Redesigning a minibinder against a DNA ligase BRCT domain

Our starting design was a helical minibinder of 68 residues, and it had no reliably predicted position on its target, the BRCT domain of DNA ligase from Thioalkalivibrio sulfidiphilus. Nothing was tested at the bench: every structure and every effect on binding came from computation.

The target: AEDLPLSGNTYVLTGALESMTREEAGDRLMALGAKVSGSVSKKTTAVIAGEAAGSKLAKAEKLGVPVLSEAEFLELIGE

The starting design: SNNISEDDEIALQARLFPLALRLRKSGMSERETKRIVREMAIRNGLSRRSALDAAYDVMLSVADELAQ

Folding the sequences together gives this model.
Amino acid sequence: AEDLPLSGNTYVLTGALESMTREEAGDRLMALGAKVSGSVSKKTTAVIAGEAAGSKLAKAEKLGVPVLSEAEFLELIGE
Amino acid sequence: SNNISEDDEIALQARLFPLALRLRKSGMSERETKRIVREMAIRNGLSRRSALDAAYDVMLSVADELAQ
């Protein structure tokens, strides 16, 4: 099976990204092999939090799921 | 930017999710359902950009639900 850089990882997008829409961000993650979900769970690799992120960020904190800033997300996808 | 607060935006998405799920289950395409959700978000005060993001989020949640 082909291994992509983010294969096996699941991400949740929340808040407003400055650089792109959430759909564009999700497409970038999927192109690197990741899955994108609409809800945070213990299986979530990280939450990517833009401006004004809300309840999904709080859930990530409650579940101990790592949170990435937009800048960290951009590094993740090679920008 | 939006004319509504972050909490109001999340509440709007929660209200739009059941509608989107019903439309999908009734046979409406993902694309058409997303367009309707986007339009409703705009009518509820979201900017065009925020409405695109909200519709994407709602449709992800619907896809997750349908996969169960």

Each variant was built on the best design so far, which we will call the incumbent, and was judged against it.

1. We began with S61N and D64E in the binder's third helix, which together were predicted to boost binding. The binder now had a defined pose. E64 lay against the target's S37 and hydrogen-bonded to S37, S39 and the backbone of G38, while N61 only grazed G38. Glutamate reaches one carbon farther than aspartate, which may have brought those partners within range, though neither mutation was made alone. This variant became the incumbent.

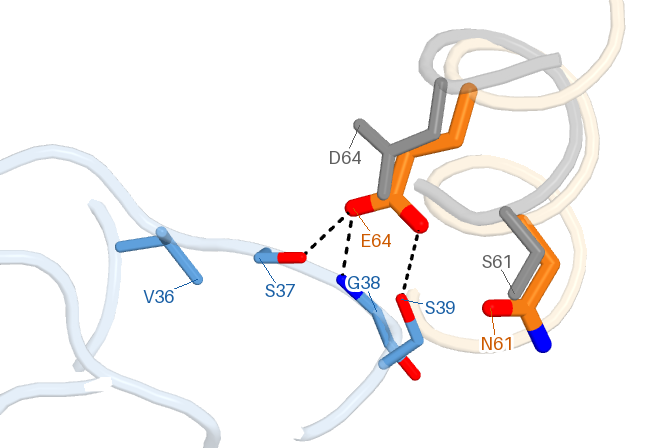
D64E and S61N near target residues V36 to S39, with old side chains in gray, new ones in orange and the target's residues in blue. Dashes in these pictures mark polar contacts in a single prediction; the text follows the consensus of the predictions, so the two can differ.

2. Next came E6M, I10E and L23Y in the first helix, and predicted binding rose sharply. Where E6 had brushed the target's A52 and A53, M6 packed against both, plus R22 and G54. I10 had made no lasting contact, but E10 rested on G54 and S55 and hydrogen-bonded to the serine's side chain and backbone. Binder position 23 had no steady partner before or after. The new contacts suggest that positions 6 and 10 drove the gain, and all three mutations were carried forward.

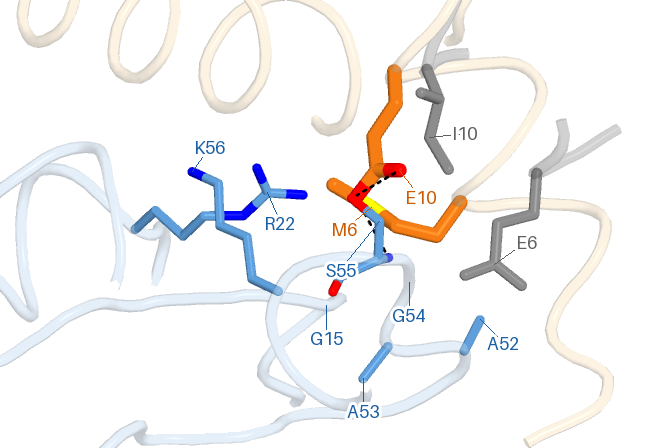
E6M and I10E near target R22 and A52 to K56, with the old binder laid onto the new pose.

3. K34R, Y56L and E64A together were predicted to diminish binding greatly. In the second helix, R34 kept the lysine's salt bridge to target E23, and L56 still packed on target R22 and E23. A64, however, lost the glutamate's hold on S37 and G38. The pose shifted, bringing binder D57 and N61 against G38 while costing E9 its salt bridge to R22 and E10 part of its grip. The blame could not be divided among the three, and none was kept.

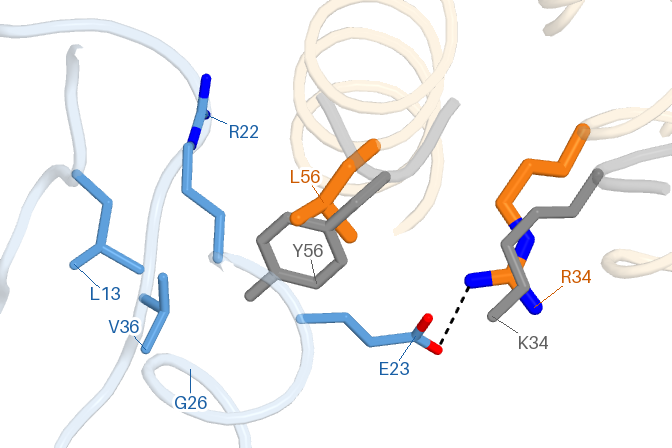
Y56L and K34R with target L13, R22, E23, G26 and V36.

4. D53E, in the third helix, was predicted to diminish binding. Like the aspartate, E53 packed on target R22, formed a salt bridge with it and hydrogen-bonded to its backbone, and it also reached T21. Meanwhile, binder D57 stopped packing on R22. Perhaps the longer side chain disturbed its neighbor, but the contacts offered no firm explanation. D53 stayed.

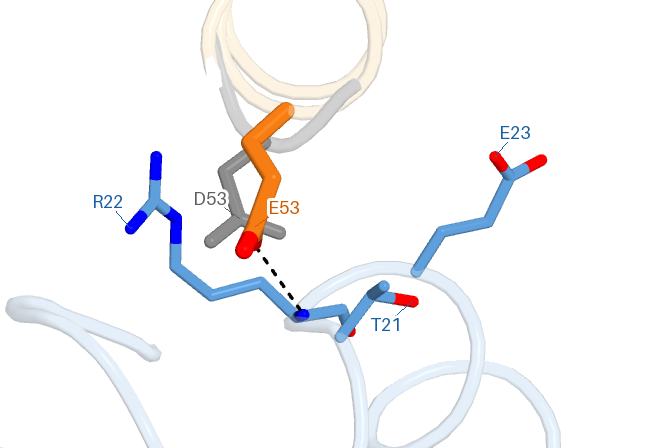
D53E beside target T21, R22 and E23.

5. With L60K, one mutation in the third helix, the model predicted a steep fall in binding. Leucine had packed against the target's G38, and with lysine there the binder had no dependable pose. Glycine leaves backbone exposed for a nonpolar side chain to cover, and placing a charge there probably cost more in lost water contacts than it returned. The incumbent stood.

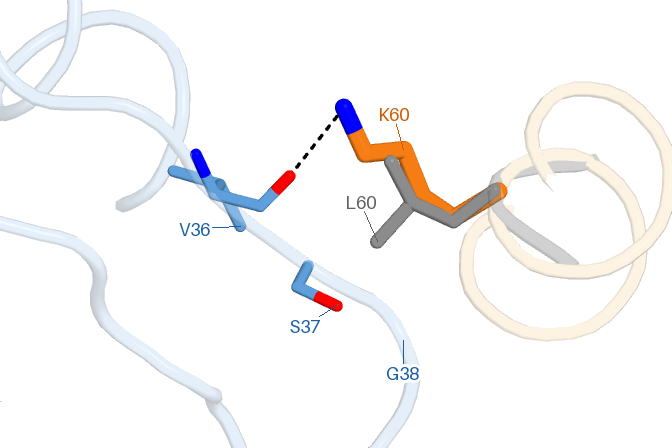
L60K next to target V36, S37 and G38.

6. Pairing Y56I with E64F was predicted to diminish binding severely. Binder Y56 had lain on target R22 and E23, and E64 had bonded to S37 and G38, but this variant could not be placed with confidence. Isoleucine lacks tyrosine's broad ring, and phenylalanine cannot accept the hydrogen bonds that glutamate did. Either could have been responsible, and both were discarded.

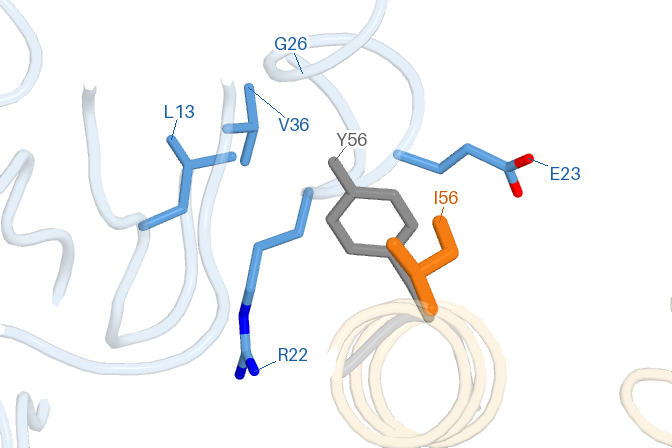
Y56I near target R22, E23, G26 and V36, with the variant laid onto the earlier design's pose.

7. Q13F, in the first helix, was predicted to boost binding. The glutamine had barely reached target R22, and the phenylalanine made no steady target contact at all. Elsewhere, binder N61 settled against G38, while D57 lost its packing and salt bridge with R22. These contacts did not explain the gain, which may have come indirectly from how the binder's helices sat together. This variant became the new incumbent.

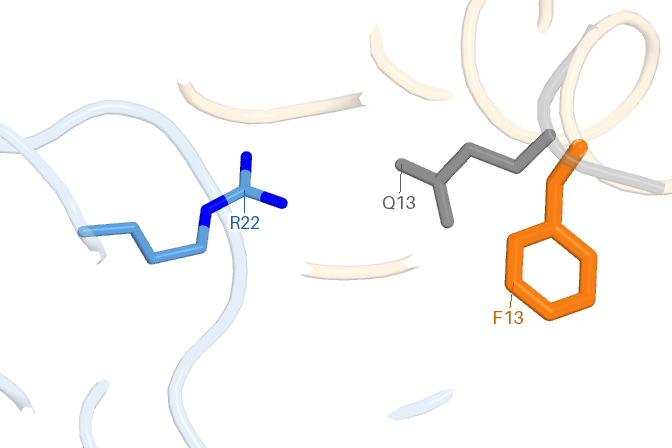
Q13F and the target's R22.

8. For M6Q with Y56P, the prediction was a large drop in binding. In the incumbent, M6 covered target G15, A52 and G54, and Y56 covered R22 and E23; the variant had no convincing pose. Glutamine brought a polar amide to a patch of small residues, while proline removed the ring and probably distorted the third helix. Their effects could not be separated, and we kept neither.

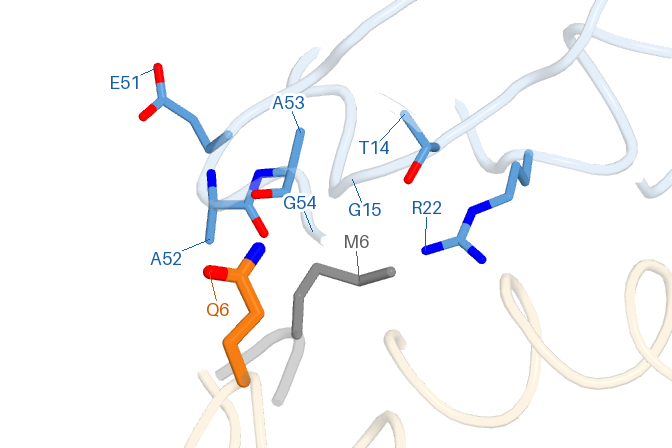
M6Q near target G15, R22 and A52 to G54, with the variant laid onto the earlier design's pose.

9. E64A, this time alone, was predicted to diminish binding. Alanine lost the packing on target S37 and the hydrogen bonds to S37 and the G38 backbone. As the pose shifted, binder E9 found target T14 and K56, E10 traded its two hydrogen bonds with S55 for one through its own backbone, and R49 left T21. The glutamate therefore seemed to steady the whole arrangement, and it was retained.

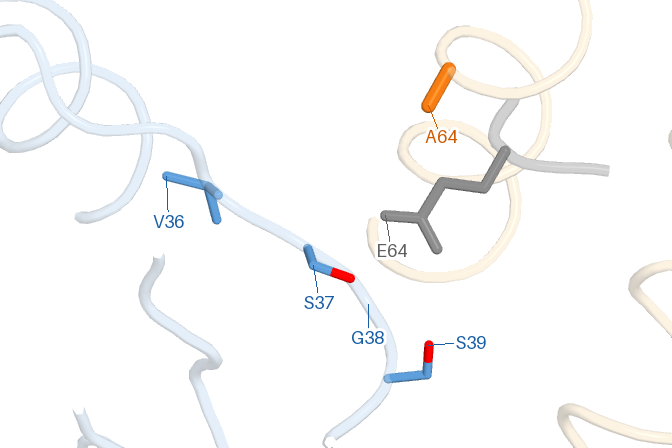
E64A opposite target V36, S37, G38 and S39.

10. Combining M6V, Y56E and E64K was predicted to diminish binding drastically. No reliable pose remained. Valine had less reach than methionine toward target G15, A52 and G54; glutamate replaced a ring with a negative charge beside target E23; and lysine could not accept hydrogen bonds from S37 and G38. Any of these might have hurt, and the incumbent was unchanged.

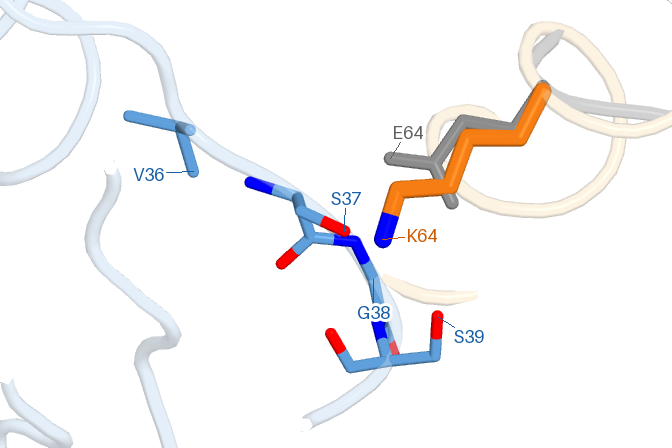
E64K near target V36 to S39, with the variant laid onto the earlier design's pose.

11. E10M was a single change in the first helix, and it diminished predicted binding. The glutamate had packed on target G54 and S55 and made two hydrogen bonds to the serine. Methionine, like the original isoleucine, found no lasting contact. This suggested that the start of the target's helix called for a hydrogen-bond acceptor, which a greasy chain of similar length could not replace. E10 remained.

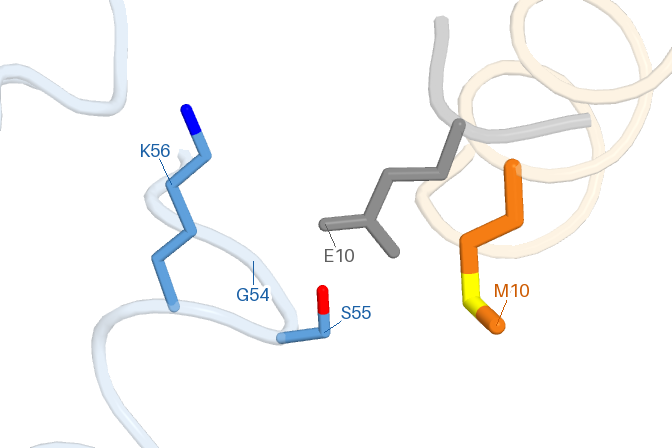
E10M beside target G54, S55 and K56.

12. Y56R by itself was predicted to diminish binding heavily. Tyrosine's packing on target R22 and E23 gave way to no trustworthy pose. Arginine might have paired with E23, but it would also have put a positive charge beside R22 and taken away the aromatic ring. With this position finally changed alone, the tyrosine looked important in its own right, and it stayed.

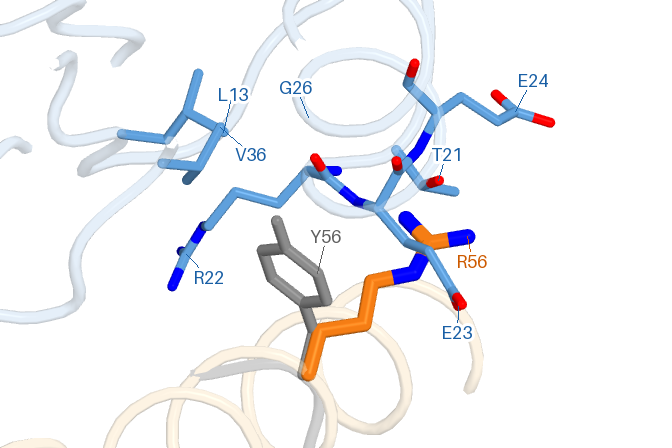
Y56R near target T21 to E24, G26 and V36, with the variant laid onto the earlier design's pose.

13. Under D57H, in the third helix, predicted binding fell a long way. The aspartate had formed a salt bridge with the target's K56, and histidine made only a hydrogen bond to that lysine. Since histidine is mostly uncharged at neutral pH, the likely cost was the lost attraction between charges. We stayed with D57.

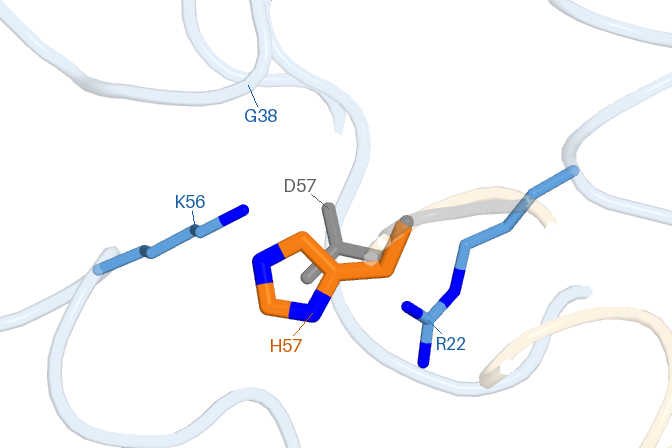
D57H with target R22, G38 and K56.

14. L60F was predicted to diminish binding by a wide margin. Leucine had fitted against target V36, S37 and G38, whereas the phenylalanine variant had no settled pose. The ring was nonpolar too, but it may have been too bulky and rigid for that surface. Taken with L60K, this suggested that both shape and chemistry mattered, and L60 was kept.

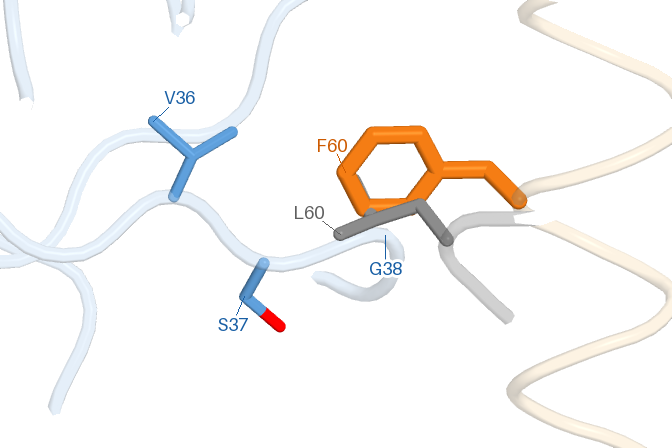
L60F against target V36, S37 and G38.

15. R49K and N61D, both in the third helix, were predicted to diminish binding strongly. Arginine had hydrogen-bonded to the backbones of target L17 and M20; lysine kept only the L17 bond and the packing on T21. D61 merely skimmed G38, where asparagine had packed, and target R22 swapped its salt bridge from binder E9 to D57. Arginine's forked tip may span that loop better, although N61D could also have contributed. Neither mutation was adopted.

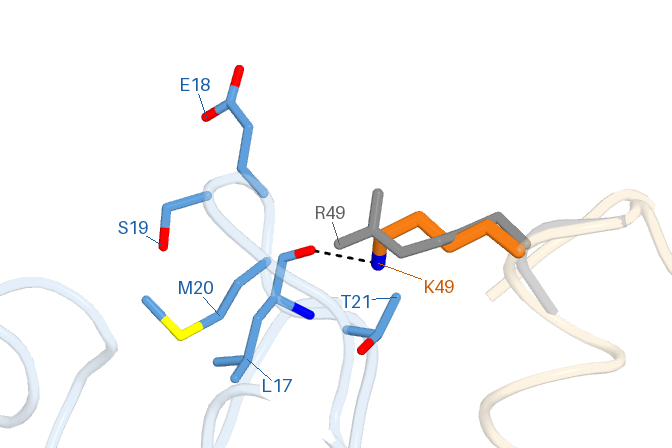
R49K along the target loop from L17 to T21.

16. D53G brought a large predicted loss of binding. The aspartate had packed on target R22 and hydrogen-bonded to its backbone, while glycine could bond to R22 only through its own backbone. The pose moved: binder E9 lost its salt bridge to R22, D57 gained one, and E10 lost its hydrogen bonds to S55. Glycine probably removed an anchor and loosened the helix. The incumbent was retained.

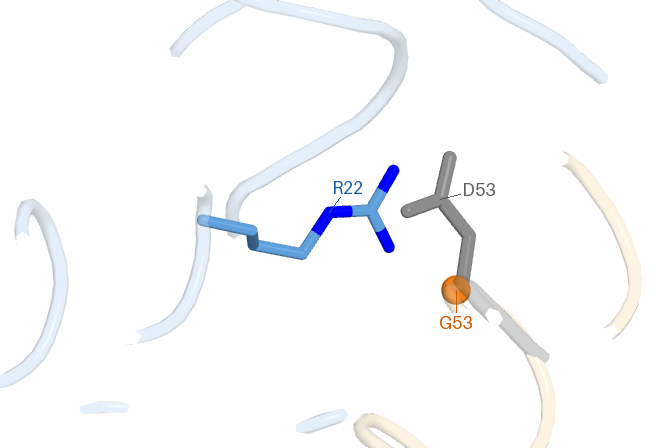
D53G and target R22, with the old binder laid onto the new pose.

The best design overall was variant 7, carrying E6M, I10E, Q13F, L23Y, S61N and D64E. It had a confidently modelled interface and was predicted to bind far better than the starting design.

Its sequence: SNNISMDDEEALFARLFPLALRYRKSGMSERETKRIVREMAIRNGLSRRSALDAAYDVMLNVAEELAQ

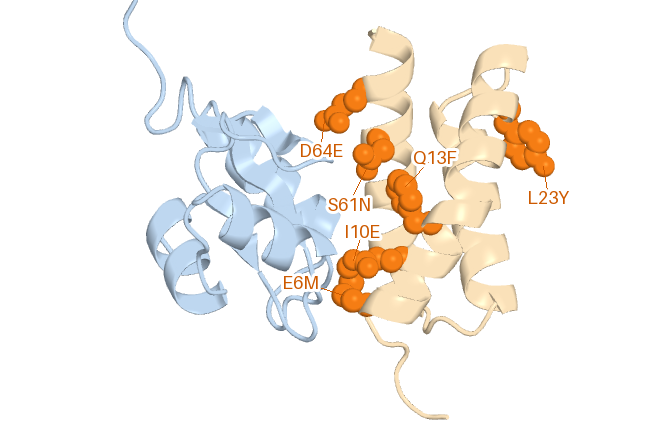
The whole final complex, with the target in pale blue, the binder in pale orange and side chains that differ from the start as orange spheres.

So what did this target want from a binder? Along the third helix, the predictions favored a short acid at 53 against the backbone of target R22, tyrosine at 56 across R22 and E23, and a negative charge at 57 for target K56. They favored leucine at 60 on V36 to G38, and glutamate at 64 to accept hydrogen bonds from S37 and G38. Each of these positions had support from a single mutation.

In the first helix, the predictions favored glutamate at 10 for target S55. Methionine at 6 over G15, A52 and G54 also looked suitable, as did arginine at 49 and asparagine at 61 in the third helix, though these were changed only in combinations. Salt bridges from binder E9 to target R22 and from binder K34 to target E23 completed the interface, and phenylalanine at 13 helped predicted binding without a steady contact.

The changes to avoid, on these predictions, were lengthening or removing the side chain at 53, putting a positive charge at 56 or 60, adding a bulky ring at 60, and giving up the acids at 10, 57 or 64.